Scientist: Which surface does this nanobody cover on its target, the addiction module toxin RelE from unclassified Elusimicrobiota?

The target sequence is: MRYCYVPYFQRTVKKLDPHIKDKVSDAVNNIVDFYNEGGHSTKGLGIKHLRDNLWEARAGLQIRILYDLSGGQVTFLLAGSHDDVRNFLKR

The starting nanobody is: QVQLVESGGGLVRTGGSLRLSCAASGSIFSRYRAKWYRQAPGLQREWIATIFYDGFAIYASSVEGRFTGSRENEETVYLYLNNLEPEDTAVYYCEVYDSETSESYWGQGTQVTVSS

Structure prediction before any mutation:
């Protein structure tokens, strides 16, 4: 499994408060571990399929991580609120 | 049945520019996001861009700032390649995914060759 951190994702993370960034970093590491282990344990990530190849995971209570899962690759797209993800899905 | 045709590839010098197009049968891009991939000889296919329904695009770090994806209409998307480097030499493909059939549709590819 390959993992891609696009510049857009990195920019959404840069805007977050430092303690929120730590939670996002932890969630990203847990997502990577989950897929490296064959996708059997969610580890409290709340992983959910949204549409097409788009998925979300939780980074604490307030923050979601949106990613694309296709072609043997996880591409991290956005870290933001539930509403940020909902608005992105309209695009 | 979905049909995709890429075009616009060619031979250019380092620093040059090209416009790739992906033409689709019907109004495919009103319903499906377009993705651009490239494949150099002996390497795995590399995702480089996704163009969303409203024309917003997300890029791989290797091309961000140099390549621009756009949506012309429901039948055509573009990828503008600027400041090309020899490492950009590859066959470029567009792809759509139909979640109802779980099938990906690919074009034949268009060759881009960047000389030093």
């Amino acid at each position: 499994m390959r993992y891609c951190y696009v510049p857009y994702f990195q920019r959404t993370v840069k805007k977050l408060d430092p303690h929120i960034k730590d939670k996002v970093s932890d969630a990203v590491n847990n997502i990577v571990d989950f897929y490296n282990e064959g996708g059997h344990s969610t580890k409290g990530l709340g992983i959910k399929h949204l549409r097409d190849n788009l998925w979300e995971a939780r980074a604490g209570l307030q923050i979601r991580i949106l990613y694309d899962l296709s072609g043997g690759q996880v591409t991290f797209l956005l870290a933001g609120s539930h509403d940020d993800v909902r608005n992105f899905l309209k695009r | 049945q979905v049909q995709l045709v890429e075009s616009g590839g060619g031979l250019v010098r380092t620093g040059g520019s090209l416009r790739l197009s992906c033409a689709a049968s019907g109004s495919i891009f009103s319903r499906y996001r377009a993705k651009w991939y490239r494949q150099a000889p002996g390497l795995q296919r590399e995702w480089i861009a996704t163009i969303f329904y409203d024309g917003f695009a997300i890029y791989a770090s290797s091309v961000e700032g140099r390549f621009t994806g756009s949506r012309e209409n429901e039948e055509t998307v573009y990828l503008y390649l600027n400041n090309l480097e020899p490492e950009d030499t590859a066959v470029y493909y567009c792809e759509v995914y139909d979640s109802e059939t779980s099938e990906s549709y690919w074009g034949q590819g268009t060759q881009v060759t960047v000389s030093s």

Colleague: It covers a stretch of beta sheet and the neighbouring helices and loops. Binder Trp47, Phe52, Phe56 and Ile58 lie across a hydrophobic patch formed by target Val6, Tyr8, Leu77 and Phe88. Charged target residues, including Arg11, Asp52, Asp68 and Arg91, supply salt bridges. All structures and outcomes here are computed, with no experiment behind them.

Scientist: With that design as the current lead, what do Ala34Val and Tyr53Thr do to binding?

Colleague: They greatly weaken predicted binding. Binder Ala34, in CDR1, has no lasting target contact, while Tyr53, in CDR2, rests against target Arg91 and shares a backbone hydrogen bond with it. The variant cannot be placed reliably, so its contacts are unknown.

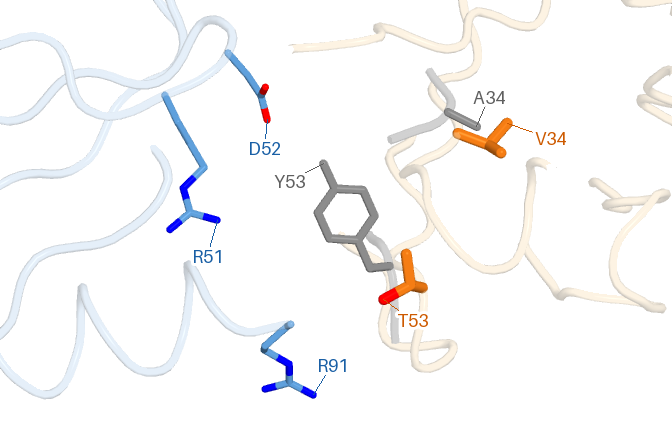
Tyr53Thr and Ala34Val, with old side chains gray, new ones orange, and target Arg51, Asp52 and Arg91 blue. In every panel, a dashed line is a polar contact in that particular model; the text follows the consensus of the predictions, so the two can differ.

Scientist: Does that pair plus Thr101Val gain or lose affinity?

Colleague: It loses much of its predicted affinity. Binder Thr53 hydrogen-bonds to the backbone of target Arg91, but binder Asp54 loses its backbone bond and packing there, and Lys35 loses its bond to target Ser70. Position 34 and CDR3 position 101 stay off the interface.

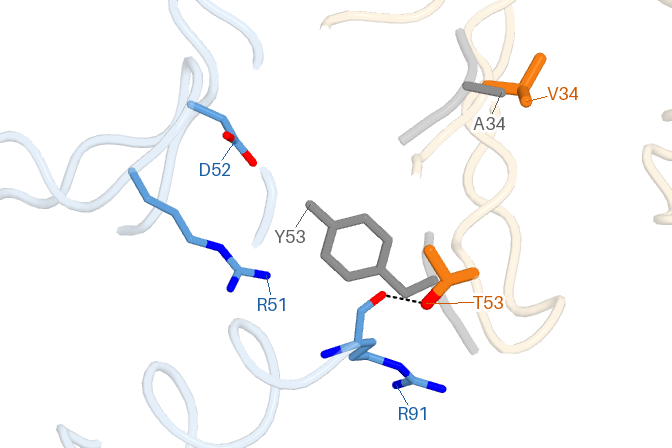
Tyr53Thr and Ala34Val with target Arg51, Asp52 and Arg91.

Scientist: Does a variant with Phe52Asp, Asp54Glu and Ile58Met bind more tightly?

Colleague: No, far less tightly, by prediction, with no dependable placement. In CDR2, Phe52 and Ile58 cover target Phe88, and Asp54 pairs with target Arg91. Putting charge against a hydrophobic patch may hurt, but no mutation is isolated.

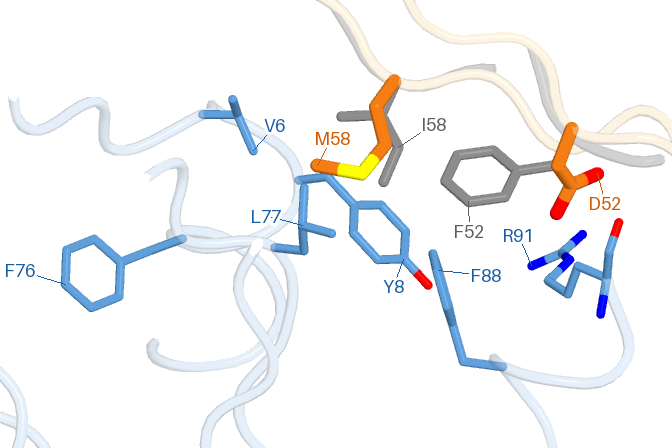
Ile58Met and Phe52Asp laid onto the earlier pose, with target Val6, Tyr8, Leu77, Phe88 and Arg91.

Scientist: True or false: Phe56Tyr with Tyr97Ala costs binding.

Colleague: True, a large loss is predicted. CDR2 Phe56 nestles against target Tyr8, Phe88 and Arg91, while CDR3 Tyr97 grazes target Asn53. The variant's position is uncertain, and either the added hydroxyl or the missing ring could matter.

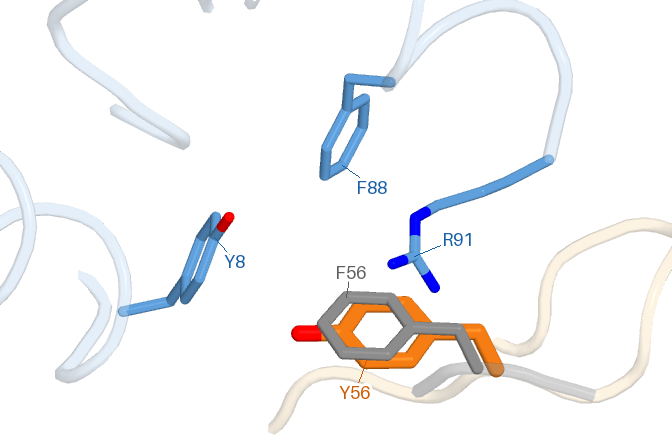
Phe56Tyr with target Tyr8, Phe88 and Arg91.

Scientist: What do Lys35Leu and Tyr59Gly do?

Colleague: They sharply weaken modelled binding, leaving no clear fit. CDR1 Lys35 forms a salt bridge with target Asp68 and hydrogen bonds to target Asn53 and Ser70, which leucine cannot do. CDR2 Tyr59 only brushes target Val6 and Pro7, though glycine might loosen the backbone.

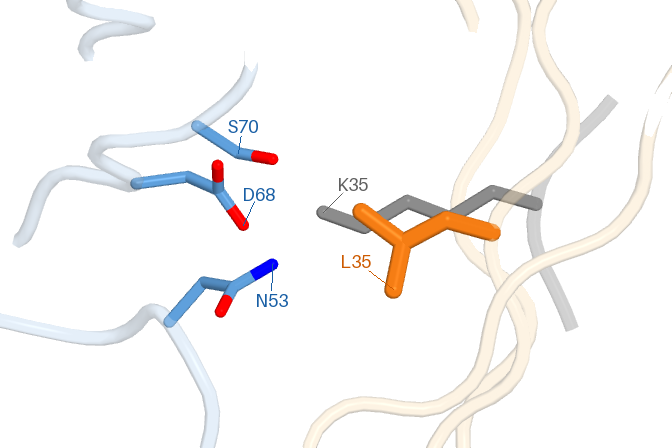
Lys35Leu with target Asn53, Asp68 and Ser70.

Scientist: Does Phe29Leu gain or lose affinity?

Colleague: It loses predicted affinity. Neither residue at this CDR1 position steadily touches the target, so the effect is presumably indirect. Binder Ser99 gains contact with target Asp52, while binder Asp54 loses its backbone bond to target Arg91.

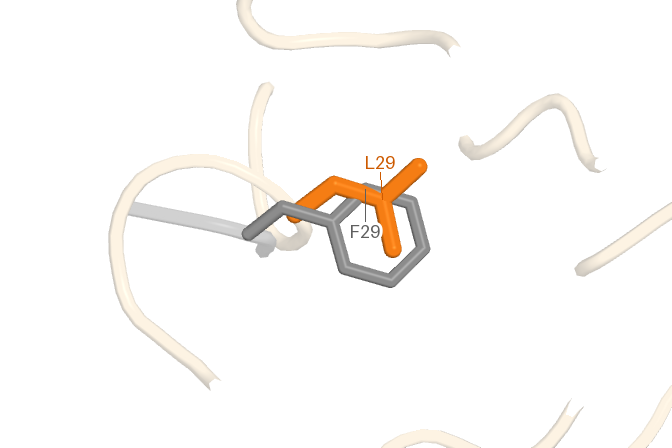
Phe29Leu, with no target residue close enough to draw.

Scientist: Does Tyr53Asp make binding tighter?

Colleague: No, it is predicted to be much looser, with no trustworthy pose. An acid might seem suited to target Arg91, but it removes the ring lying against that residue and may repel target Asp52.

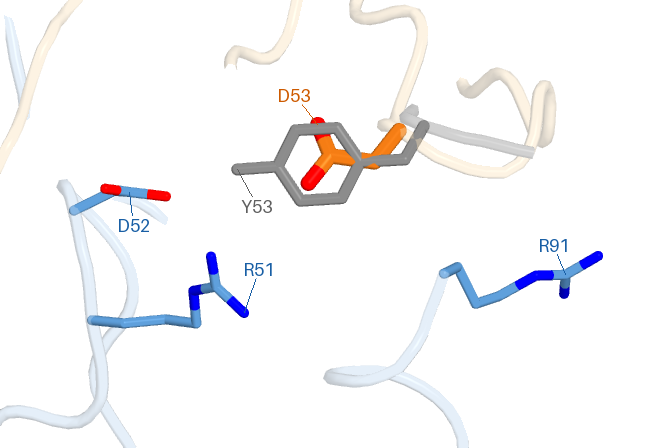
Tyr53Asp laid onto the earlier pose, with target Arg51, Asp52 and Arg91.

Scientist: True or false: Lys35Arg costs binding.

Colleague: True, computed binding falls steeply, and the new contacts are unresolved. Leucine lacked the charge, whereas arginine keeps it, which suggests that the site around target Asp68 also needs lysine's shape.

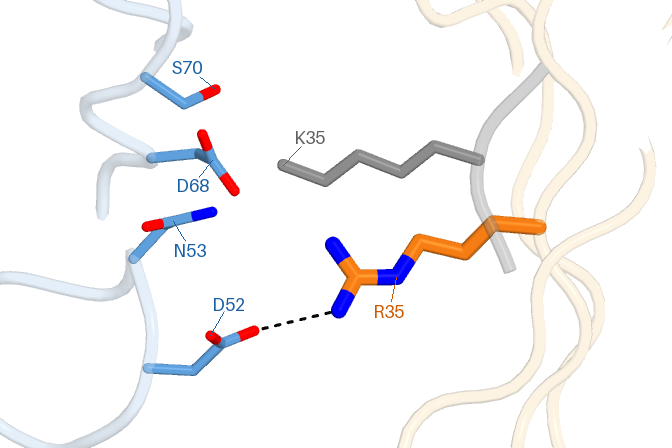
Lys35Arg with target Asp52, Asn53, Asp68 and Ser70.

Scientist: What does Ile58Leu do?

Colleague: It greatly weakens predicted binding and leaves the placement uncertain. Ile58 fits among target Val6, Tyr8, Leu77 and Phe88. Leucine is similarly hydrophobic but branches further out, so shape probably matters.

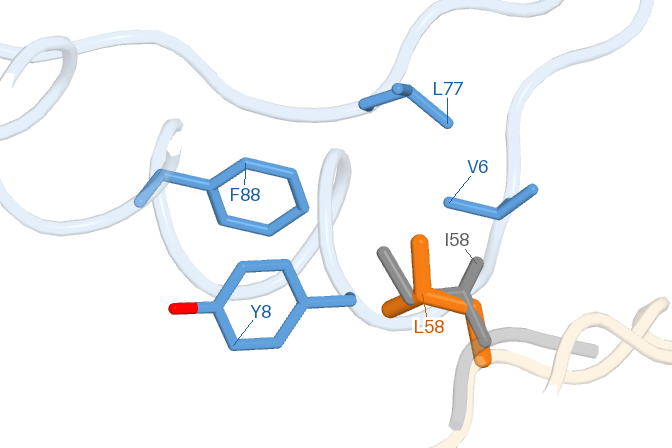
Ile58Leu with target Val6, Tyr8, Leu77 and Phe88.

Scientist: Do Phe29Leu, Ala57Thr and Ser102Arg together gain or lose affinity?

Colleague: They gain predicted affinity, and all three enter the current lead. They sit in CDR1, CDR2 and CDR3 respectively, without stable target contacts before or after, so contacts don't explain the gain. Phe29Leu hurt alone, suggesting that one or both partners compensate.

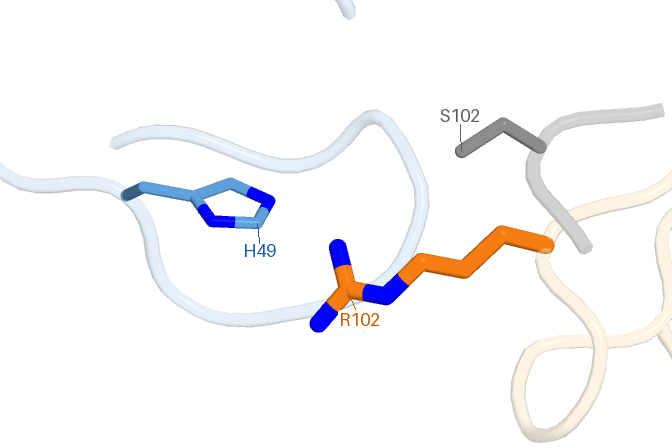
Ser102Arg with target His49.

Scientist: Do Phe52Tyr and Tyr59Asp tighten binding over the current lead?

Colleague: No, modelled binding is far weaker. Binder Tyr52 still meets target Phe88 and Arg91, and position 59 still skims target Val6 and Pro7. However, binder Phe56 parts from target Phe88, and binder Tyr97 from target Asp52, suggesting disturbed packing nearby.

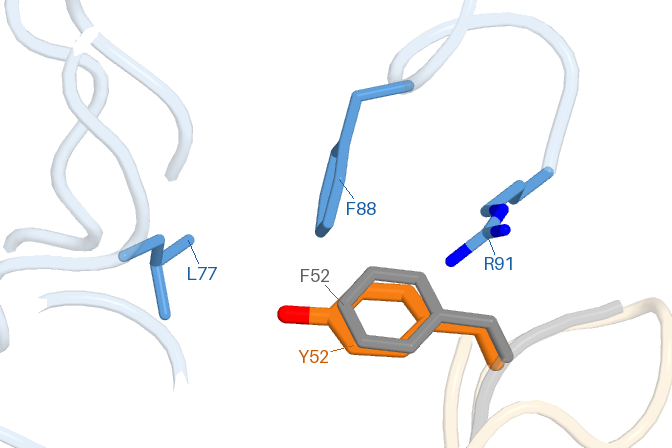
Phe52Tyr with target Leu77, Phe88 and Arg91.

Scientist: True or false: Tyr53Pro with Asp54Asn costs binding.

Colleague: True, the expected loss is large, and no convincing complex emerges. Both original residues make backbone bonds to target Arg91. Proline lacks a backbone amide hydrogen, and asparagine cannot keep Asp54's salt bridge, so either could contribute.

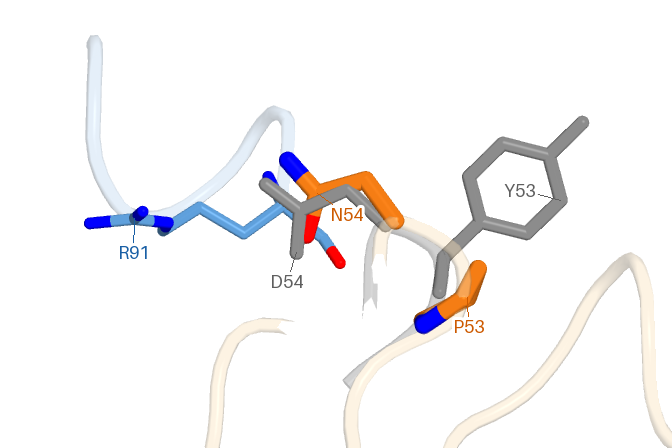
Asp54Asn and Tyr53Pro laid onto the earlier pose, with target Arg91.

Scientist: What does Tyr53Thr do alone?

Colleague: It severely weakens predicted binding, with no settled pose. In the current lead, Tyr53 holds target Arg91 only through its backbone. Threonine could do likewise, so the contacts leave this unexplained.

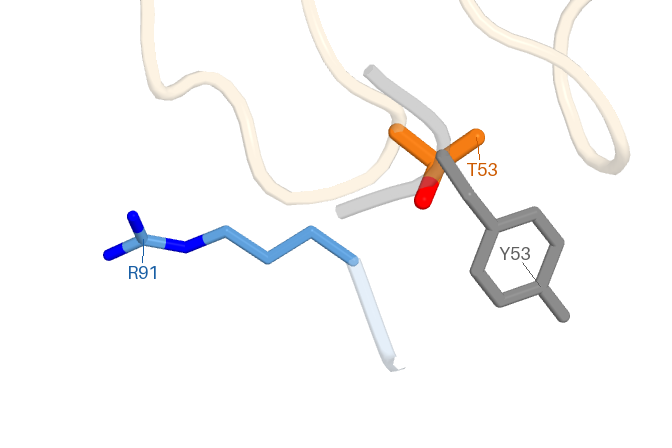
Tyr53Thr with target Arg91.

Scientist: Does Arg33Pro gain or lose affinity?

Colleague: It gains predicted affinity and joins the current lead. This CDR1 arginine originally formed a salt bridge with target Asp52 but by now merely leans on it, as proline does. Binder Lys35 gains a hydrogen bond to target Asn53, and binder Tyr53 to target Asp52. Proline may stiffen the loop or relieve repulsion from target Arg51.

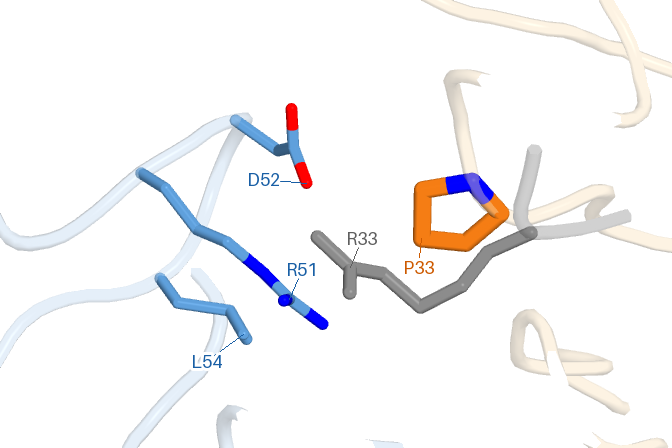
Arg33Pro with target Arg51, Asp52 and Leu54.

Scientist: Do Phe52His, Tyr53Leu and Asp54Asn give tighter binding?

Colleague: No, far weaker binding is predicted, without a reliable fit. All three original residues engage target Arg91. The trial puts a polar ring where Phe52 meets target Phe88 and removes both the tyrosine and the acid, so the cause cannot be separated.

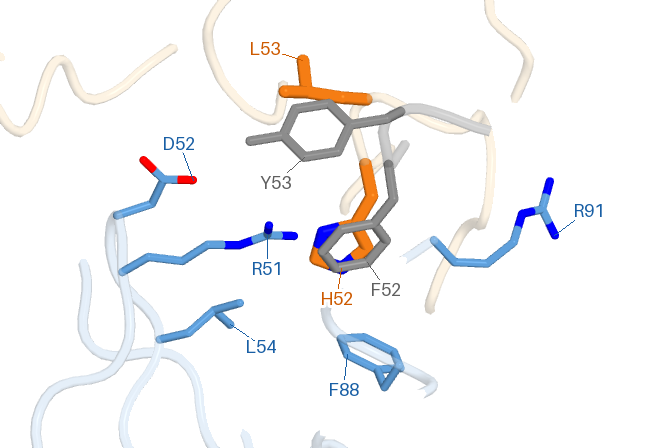
Phe52His and Tyr53Leu with target Arg51, Asp52, Phe88 and Arg91.

Scientist: True or false: Tyr32Thr, Tyr53Leu and Asp54Gly cost binding.

Colleague: True, modelled binding drops heavily, and the placement is unclear. CDR1 Tyr32 rests on target Asp52, and binder Tyr53 on target Arg51 and Arg91. Losing those rings or Asp54's salt bridge could be responsible.

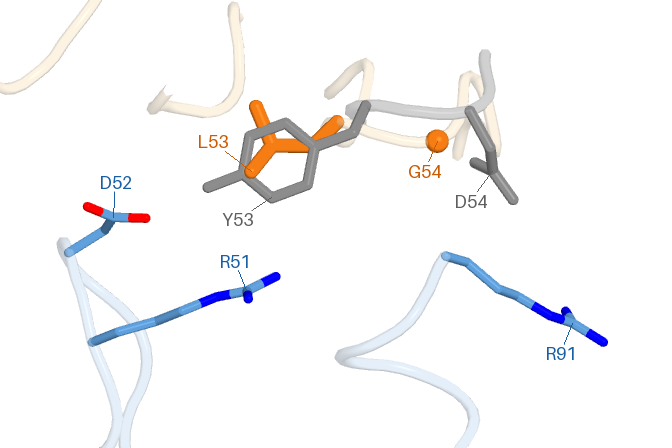
Tyr53Leu and Asp54Gly with target Arg51, Asp52 and Arg91.

Scientist: What do Tyr53His, Phe56Tyr and Ile58Ser do?

Colleague: They greatly weaken computed binding, leaving the contacts undetermined. Rings against target Arg91 become more polar, and small, polar serine probably covers the hydrophobic patch poorly, though their separate effects are unknown.

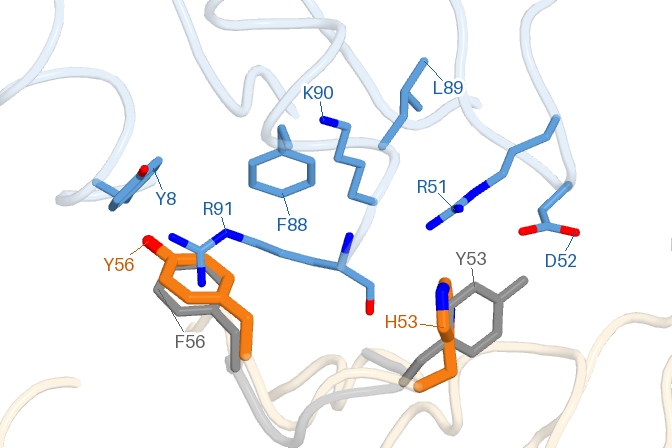
Phe56Tyr and Tyr53His laid onto the earlier pose, with target Tyr8, Arg51, Asp52, Phe88 and Arg91.

Scientist: On the current lead, do Ala34Val and Tyr53Thr gain or lose affinity?

Colleague: They gain predicted affinity, and both are kept. Thr53 gives up tyrosine's packing and its bond to target Asp52, but retains the backbone pairing with target Arg91 and adds a side-chain bond to that backbone. Binder Ser99 now bonds to target Asp52, while Val34 stays off the interface. This pair badly hurt the starting design, so its benefit apparently depends on mutations adopted since.

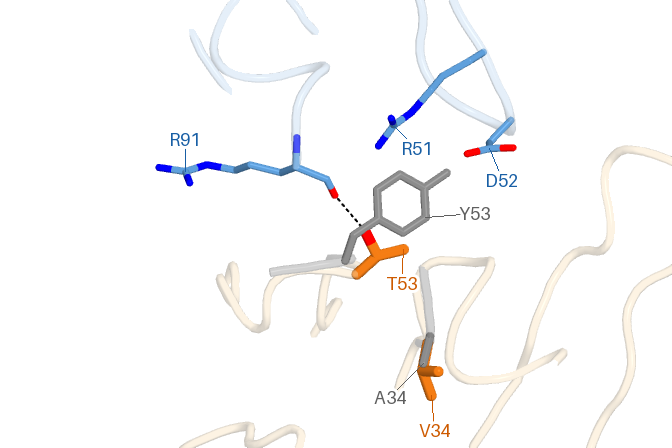
Tyr53Thr and Ala34Val with target Arg51, Asp52 and Arg91.

Scientist: Do Thr53Ser, Phe56Tyr and Ser104Thr make it bind more tightly?

Colleague: No, far less tightly, by prediction, with no secure placement. Thr53 and Phe56 both engage target Arg91, whereas CDR3 Ser104 has no lasting contact. Every trial containing Phe56Tyr fares poorly, but none isolates it.

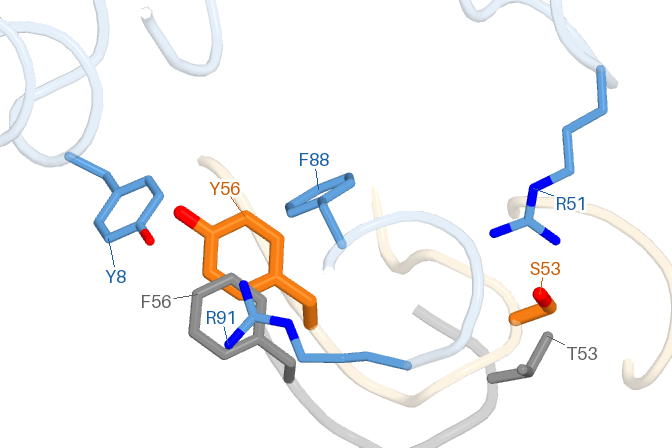
Phe56Tyr and Thr53Ser with target Tyr8, Arg51, Phe88 and Arg91.

Scientist: Which design is best overall?

Colleague: The one carrying Phe29Leu, Arg33Pro, Ala34Val, Tyr53Thr, Ala57Thr and Ser102Arg. It is predicted to bind far better than the start, with a confidently modelled interface.

Its sequence is: QVQLVESGGGLVRTGGSLRLSCAASGSILSRYPVKWYRQAPGLQREWIATIFTDGFTIYASSVEGRFTGSRENEETVYLYLNNLEPEDTAVYYCEVYDSETRESYWGQGTQVTVSS

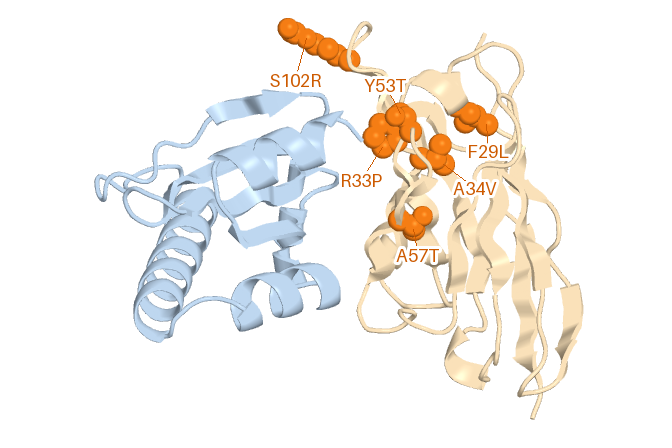
The whole final complex, with the target pale blue, the binder pale orange and side chains that differ from the start as orange spheres.

Scientist: What does this target want from a binder?

Colleague: The predictions favor closely fitted hydrophobic side chains, namely Trp47, Phe52, Phe56 and Ile58, over the patch around target Val6 and Phe88. They favor matched charges around it: binder Lys35 to target Asp68, binder Asp54 to target Arg91, and framework Glu64 to target Arg11. Binder Tyr97 and Ser99 supply packing and hydrogen bonding at target Asp52.

Proline is preferred to arginine at binder position 33. Position 53 should hold the backbone of target Arg91, with threonine favored only alongside Val34 and the other retained mutations. The predictions argue against even conservative swaps such as Lys35Arg and Ile58Leu, against aspartate at 53 and, less certainly because those mutations come in groups, against adding polarity over the patch or removing Asp54's charge.